# A helical minibinder against a Pseudomonadota endonuclease

The starting design was a 75-residue helical minibinder, set against an endonuclease from Pseudomonadota.

Target sequence: MQTNLFSGQSADLRTIRDRLRVAFGRDRSGVRVSAINQFIRSFISSRTMDWQSDRAFMRLLSRYRSPEALADAPVAEIEAALAGVQFADKKARELKAALLHIRARAGTVDLDFLAGLDVDTALLWLEQIRGVGRKIAAATLNFSVLRKRAFVVDTHIIRIMRRFGFVKPNAETEDVYDAVMAAARDMSADDLSEFHWHLKRLGQHTCKALKADCPICPLAETCLKRLETSYHSGHAA

Starting binder: MKLTDDEALEKLEKKMRKRFKKALARDFSNDEELFDVAIDLMNDAKDKFGFSDSSARNLVFYVFAKLVESVWKKN

A model of the two together, with the target as the first chain:
Amino acid sequence: MQTNLFSGQSADLRTIRDRLRVAFGRDRSGVRVSAINQFIRSFISSRTMDWQSDRAFMRLLSRYRSPEALADAPVAEIEAALAGVQFADKKARELKAALLHIRARAGTVDLDFLAGLDVDTALLWLEQIRGVGRKIAAATLNFSVLRKRAFVVDTHIIRIMRRFGFVKPNAETEDVYDAVMAAARDMSADDLSEFHWHLKRLGQHTCKALKADCPICPLAETCLKRLETSYHSGHAA
Amino acid sequence: MKLTDDEALEKLEKKMRKRFKKALARDFSNDEELFDVAIDLMNDAKDKFGFSDSSARNLVFYVFAKLVESVWKKN
């Protein structure tokens, strides 16, 4: 007997998607930016408050006339543009190094060539860049004009999927990515983007880190509610 | 009630493009004024069109970035 290990997960994933669509409506924003600008935005946003990263992103775009000009800018000038971003000095050095890495490998500070690669090859290409993990790589591919089928996993999504019972309690970014992508074969790149933003909204307002508001959660009927508490049995999560 | 439909979204995007185009045409090195415009547009998207924080952010800053990209390609 061979059980389709993902058949139950595919039904669970469809249930989550459909309930979130009812609760939040369809998110149909059509605006997408180049892969290189999505990369820059995603790179500077890590571990930084949303408004600080937005302000910095706008400064970079208004102060530099191209990604090539940004890559050639002195680190001190990039750091000044990142004022307010957490770890701005480190991010300035790493962002410049990342853009130079792209130029060295692709011939230009541009990521449009990734359109010709399958999603797994494109992810691996991006993840060779210092400071770039799965979240930044998937965001660059899925949220940009490249529109690849790569699910973006953040800490809200990990928490929700652990609590729901979609993944194991110790699952991390790549575990959640693999589980969703295996179960979501019928979802387009736009479906995956919508799913990300719906889950992020759920995590920000309902399934919060410090308190899960399960009574109002649209997933409550099917969720296993694996809510973590203080560790008392000798097992660490 | 959260509300998004294709017609309302298109009108909002058009307004955002117009606001940013006008600001960029004034040759702005003044990124604080550009950010103030972006904040106003984010609040409009949230308050008048029911966007979540993340959706409003994405729309506004992607519209801005798209306009800047078009300027970059002309140079």
């Amino acid at each position: 007997m061979q059980t389709n290990l993902f058949s139950g997960q595919s039904a669970d994933l469809r249930t989550i998607r459909d309930r979130l669509r009812v609760a939040f409506g369809r998110d149909r924003s059509g605006v997408r930016v180049s892969a290189i600008n999505q990369f820059i935005r995603s790179f500077i946003s890590s571990r930084t408050m949303d408004w600080q990263s937005d302000r910095a992103f706008m400064r970079l775009l208004s102060r530099y006339r191209s990604p090539e000009a940004l890559a050639d800018a002195p680190v001190a000038e990039i750091e000044a543009a990142l004022a307010g971003v957490q770890f701005a000095d480190k991010k300035a050095r790493e962002l410049k190094a990342a853009l130079l890495h792209i130029r060295a490998r692709a011939g230009t500070v541009d990521l449009d060539f990734l359109a010709g690669l399958d999603v797994d090859t494109a992810l691996l290409w991006l993840e060779q860049i210092r400071g770039v993990g799965r979240k930044i790589a998937a965001a660059t591919l899925n949220f940009s004009v490249l529109r690849k089928r790569a699910f973006v996993v953040d800490t809200h999504i990990i928490r929700i999927m652990r609590r729901f019972g979609f993944v194991k309690p110790n699952a991390e970014t790549e575990d959640v990515y693999d589980a969703v992508m295996a179960a979501a074969r019928d979802m387009s790149a736009d479906d995956l983007s919508e799913f990300h933003w719906h889950l992020k909204r759920l995590g920000q307002h309902t399934c919060k880190a410090l308190k899960a508001d399960c009574p109002i959660c649209p997933l409550a009927e099917t969720c296993l509610k694996r809510l973590e508490t203080s560790y008392h049995s000798g097992h660490a999560a | 009630m959260k509300l998004t439909d294709d017609e309302a979204l298109e009108k909002l995007e058009k307004k955002m493009r117009k606001r940013f185009k006008k600001a960029l045409a004034r040759d702005f090195s003044n990124d604080e004024e550009l950010f103030d415009v972006a904040i106003d547009l984010m609040n409009d998207a949230k308050d008048k069109f029911g966007f979540s924080d993340s959706s409003a952010r994405n729309l506004v800053f992607y519209v801005f970035a798209k306009l800047v990209e078009s300027v970059w390609k002309k140079n």

The binder's third helix made most of the contacts, reaching from the target's Asp50 and Trp197 across the Val31–Ser34 loop to Pro67. Its second helix lay against the target helix bearing Arg55, Met58 and Arg59. All structures and binding changes here came from computation, and none was measured in the lab.

## The face of the third helix

Relative to the running best, initially the starting design, Arg57 to Gln with Ala65 to Met was predicted to bind about the same. Gln57 gave up salt bridges to the target's Asp50 and Asp54 but hydrogen-bonded to both and avoided the like charges of Arg41 and Lys200. Met65 reached beyond the target's Phe57 to Val33, Asn37, Arg41 and Leu61. Gains and losses may have cancelled, and neither mutation was kept.

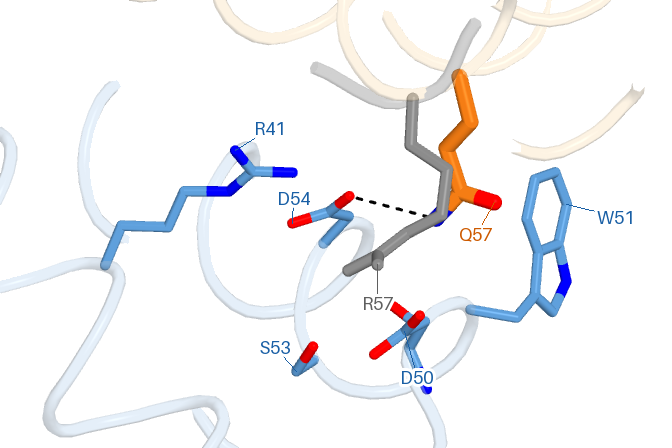
Arg57 to Gln near target Arg41, Asp50, Trp51 and Asp54, with the old side chain gray, the new one orange and target residues blue. Only one of the repeated predictions is pictured each time, with dashes for its possible hydrogen bonds; the description keeps to bonds found in a majority of the models.

The variant with Ala65 to Gly and Lys66 to Glu was predicted to bind as strongly as the running best. Glycine lost the packing against the target's Phe57, while Glu66 settled on its Val31, where lysine had only grazed Arg32 and Val33. The pair was dropped.

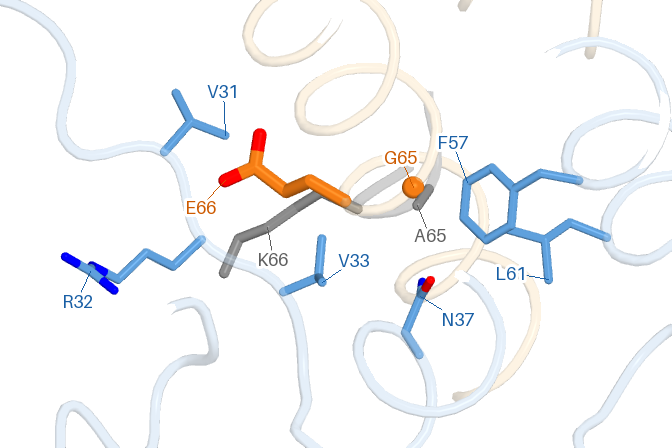
Ala65 to Gly and Lys66 to Glu beside target Val31, Arg32, Val33 and Phe57.

Predicted affinity fell steeply for Arg57 to His with Glu69 to Leu. His57 lost the salt bridges but hydrogen-bonded to the target's Asp54, much as glutamine had. Suspicion therefore falls on Leu69, which could not replace glutamate's hydrogen bonds to the target's Ser34 and Asn37, although it was never tested alone.

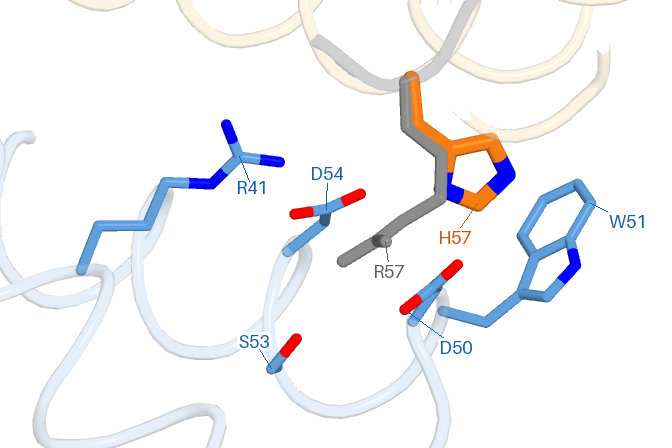
Arg57 to His among target Arg41, Asp50, Trp51 and Asp54.

## Around the Val31 loop and Arg201

With Val63 to Ile and Lys66 to Arg, the binder was modelled to grip more tightly, and this became the running best. Ile63 kept valine's contact with the target's Val31. Arg66 turned a glancing approach into packing on the target's Val33 and a hydrogen bond to the Arg32 backbone. A guanidinium group suits exposed backbone carbonyls, though either mutation could have contributed.

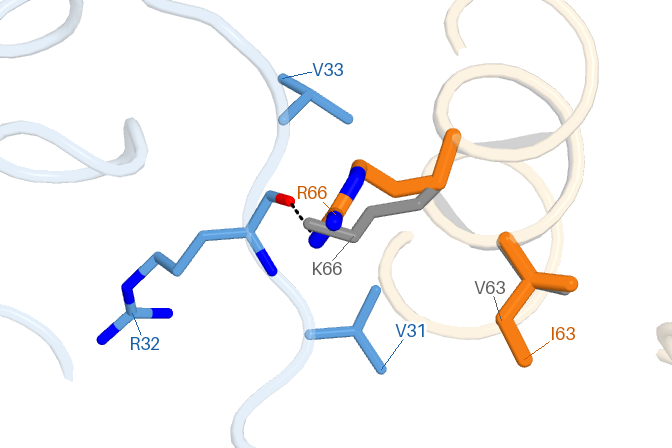
Lys66 to Arg and Val63 to Ile against target Val31, Arg32 and Val33.

Glu13 to Lys with Ser52 to Asp was predicted to bind better than the running best, and both were carried forward. In the first helix, Lys13 hydrogen-bonded to the backbone of the target's Ser29 and packed on Val31, both of which glutamate had only brushed in the preceding design. In the loop before the third helix, Asp52 added a salt bridge to serine's packing on the target's Arg201. Either could explain the gain.

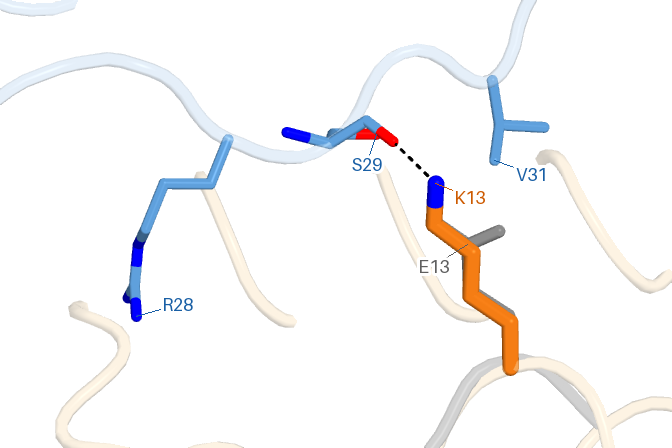
Glu13 to Lys beside target Arg28, Ser29 and Val31.

## The Met58 helix and its surroundings

The variant with Phe28 to His and Phe64 to Asn was predicted to bind less strongly and was discarded. In the loop before the second helix, His28 exchanged packing on the target's Ser62 for a hydrogen bond to its backbone. Asn64 still touched the target's Met58 but lost Leu61. A small polar amide plausibly covers that hydrophobic patch poorly.

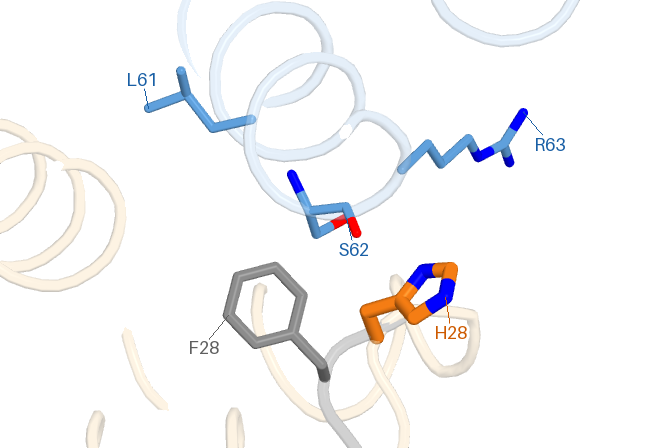
Phe28 to His near target Leu61, Ser62 and Arg63.

Predicted affinity stayed about level for Phe35 to Trp with Tyr62 to Leu, so neither was adopted. In the second helix, Trp35 added the target's Trp51 to existing contacts with Arg55 and Met58. Leu62 remained on the target's Val31 and Val33 but lost tyrosine's hydrogen bonds to Gln38 and Arg41.

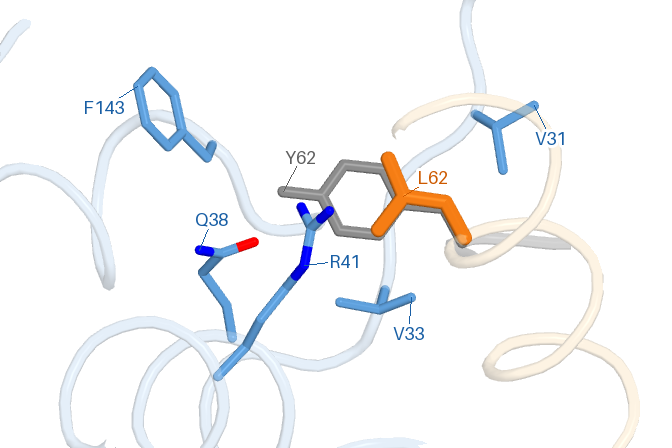
Tyr62 to Leu among target Val31, Val33, Gln38 and Arg41.

The form carrying Phe28 to Pro and Phe35 to Trp was expected to grip just as tightly, leaving the running best unchanged. Proline scarcely reached the target's Ser62, while tryptophan spread onto its Trp51 and Asp54. The bigger ring had again added contact without an evident return.

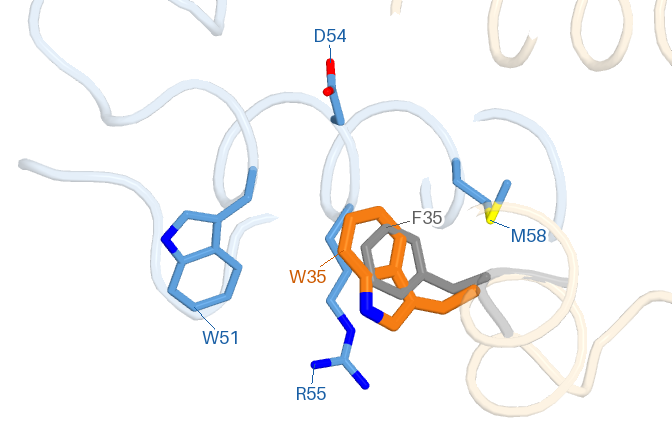
Phe35 to Trp against target Trp51, Asp54, Arg55 and Met58.

Relative to the running best, Phe51 to Ala with Phe61 to Leu was computed to bind about the same, and the pair was set aside. Ala51 lost the loop's contact with the target's Arg28, while the binder's Leu61 packed on the target's Asp54 and Met58 as phenylalanine had. Neither ring seemed essential.

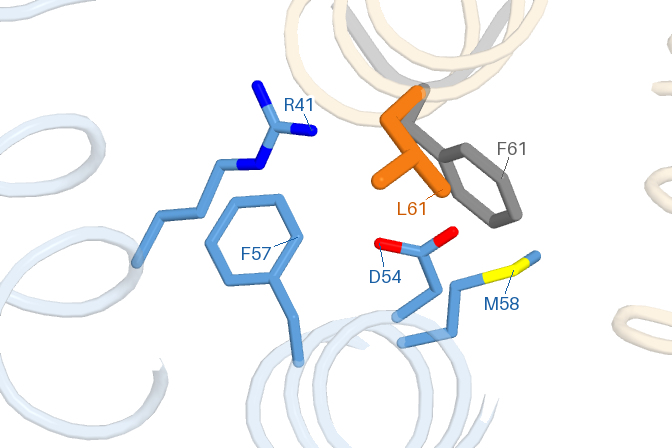
Phe61 to Leu near target Asp54, Phe57 and Met58.

The variant with Asp31 to Ile and Tyr62 to Leu was predicted to bind about as strongly, and was not kept. Ile31 traded salt bridges with the target's Arg59 and Arg63 for packing on Met58 and Arg59, and Leu62 again shed tyrosine's hydrogen bonds. New contacts from the binder's Ile39, Met42 and Arg57 to the target's Trp51 may have compensated.

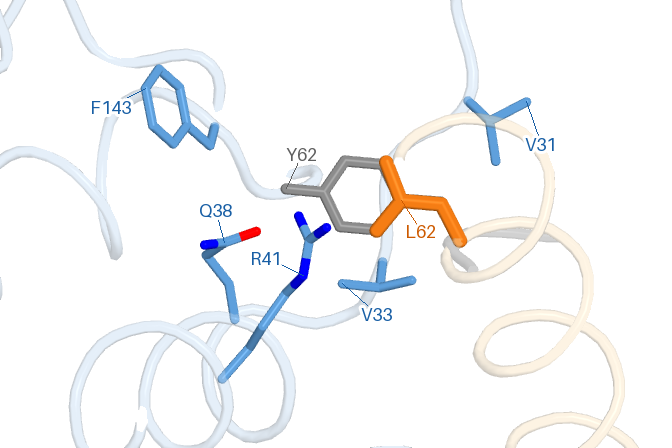
Tyr62 to Leu beside target Val31, Val33, Gln38 and Arg41.

## The loop facing Arg201

Predicted affinity went down for Asp52 to Phe with Ile63 to Gln. Phe52 packed on the target's Phe24 and Arg201 but could not form the salt bridge. Gln63 still touched the target's Val31, now offering a polar group to a hydrophobic partner. Either change could have been costly, and both were dropped.

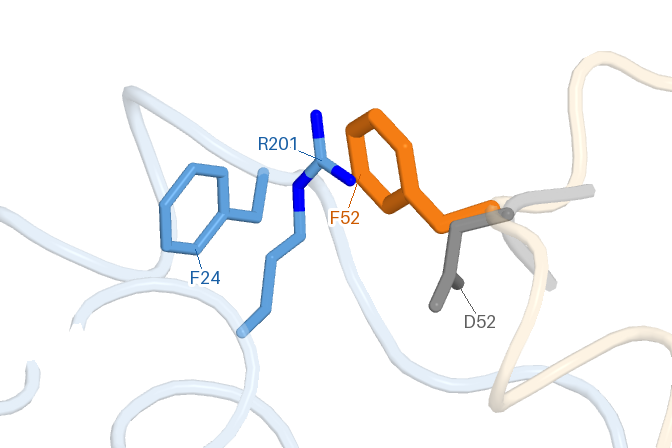
Asp52 to Phe near target Phe24 and Arg201.

With Gly50 to Tyr and Asp52 to Tyr, the binder was modelled to grip far less tightly. The complex could not be placed reliably, so contacts cannot explain the result. Gly50 had made no steady target contact, but its flexibility may matter to the loop, and replacing Asp52 again removed the charge facing the target's Arg201.

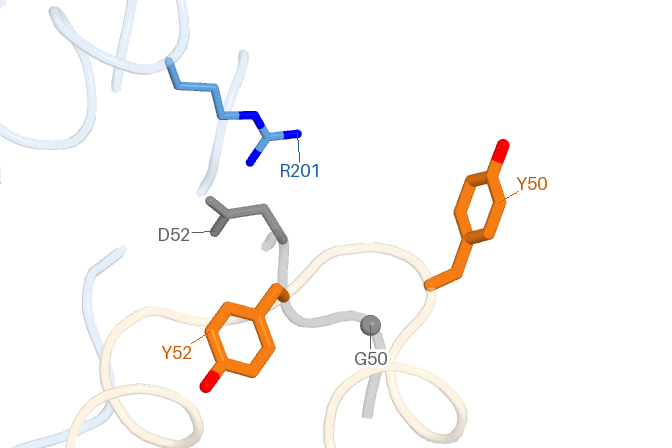
Asp52 to Tyr and Gly50 to Tyr near target Arg201, with the variant laid onto the earlier design's pose.

## Across the second and third helices

Phe61 to Val with Tyr62 to Leu was predicted to bind better, and became the running best. Val61 kept the target's Asp54 and Met58 and added Phe57, while Leu62 stayed on its Val31 and Val33. The binder's Ala38 and Ile39 picked up the target's Met58 and Trp51, respectively. Smaller side chains may have let the helices seat better. Leu62 had brought no gain with other partners, which points to Val61 or the combination.

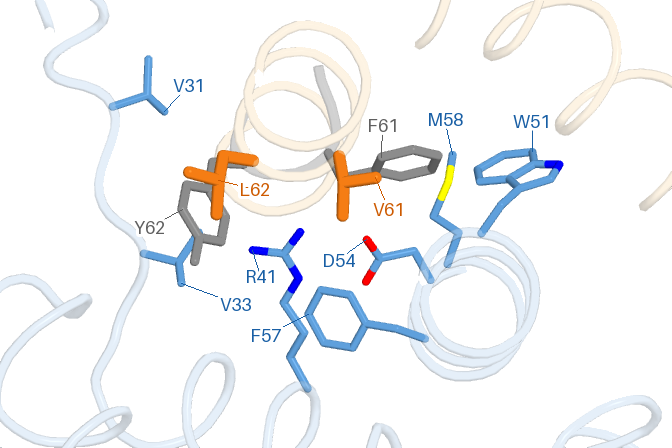
Tyr62 to Leu and Phe61 to Val against target Val31, Val33, Asp54, Phe57 and Met58.

The variant with Phe28 to Ser and Asp31 to Glu was predicted to bind as strongly as the running best, which stood. Serine gave up the ring's packing, by then on the target's Arg63. Glu31 preserved the salt bridges to the target's Arg59 and Arg63, suggesting that either acid can reach them.

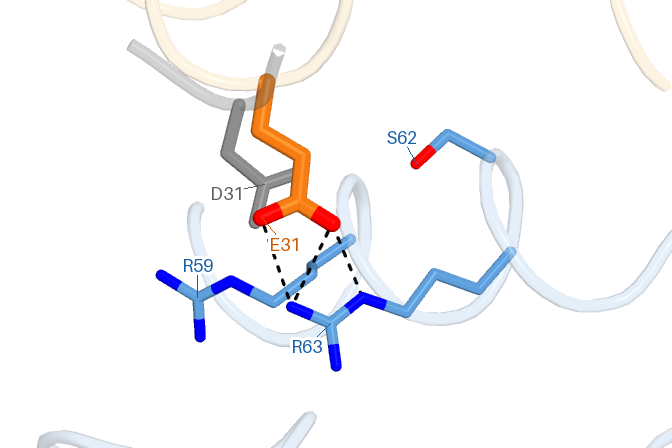
Asp31 to Glu facing target Arg59, Ser62 and Arg63.

Predicted affinity was about the same for Asp5 to Tyr with Phe64 to Met, and neither was retained. Position 5 made no steady target contact in either form. Met64 kept the target's Met58 and exchanged Leu61 for Ser62. Since asparagine had also lost Leu61, hydrophobic character may matter more here than that particular contact.

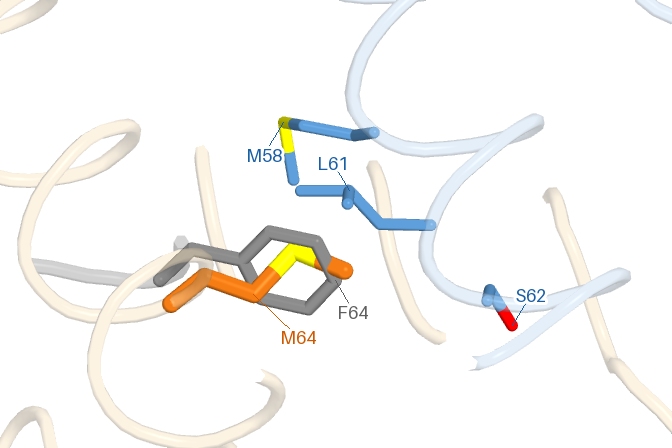
Phe64 to Met beside target Met58, Leu61 and Ser62.

The form with Asp31 to Ile and Ala65 to Met was expected to grip less tightly, and was discarded. Ile31 lost its salt bridges to the target's Arg59 and Arg63. Met65 added the target's Val33, Asn37 and Arg41, but the binder's Ala38 and Val61 came off Met58. Both mutations had appeared in earlier neutral pairs, so the cost may reflect their combination or the repacked interface.

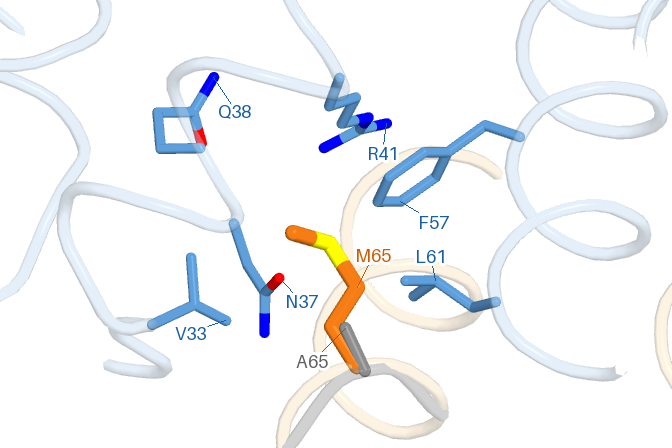
Ala65 to Met among target Val33, Asn37, Arg41 and Phe57.

## What the target favors

The best design overall carried Glu13 to Lys, Ser52 to Asp, Phe61 to Val, Tyr62 to Leu, Val63 to Ile and Lys66 to Arg. It was predicted to bind far better than the start, with a confidently modelled interface.

Final binder: MKLTDDEALEKLKKKMRKRFKKALARDFSNDEELFDVAIDLMNDAKDKFGFDDSSARNLVVLIFARLVESVWKKN

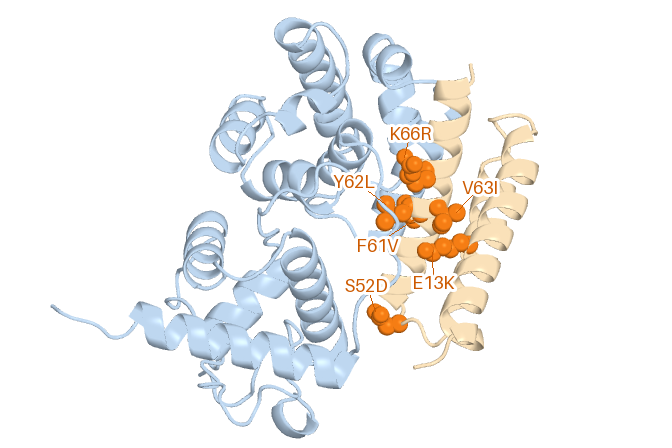
The final complex, with the target pale blue, the binder pale orange and side chains that differ from the start as orange spheres.

Because mutations came in pairs, individual preferences remain inferences. The predictions favor a hydrophobic center of moderate bulk: binder Val61, Ala65 and Phe64 or Met64 against the target's Phe57–Leu61 patch, with Leu62 and Ile63 at its Val31 loop. Binder Trp72, packed around the target's Leu61 and Pro67, was never varied.

Around that center, they favor matched polar groups: binder Lys13 and Arg66 donating hydrogen bonds to the target's loop backbone, Glu69 meeting Ser34 and Asn37, Asp52 facing Arg201, and an acid at 31 facing Arg59 and Arg63. Binder positions 5, 28, 35 and 51 looked tolerant. The predictions argue against aromatics at binder positions 50 and 52, polar amides at 63 and 64, and leucine in place of Glu69, and they showed no reward for extra bulk at 35 or 65.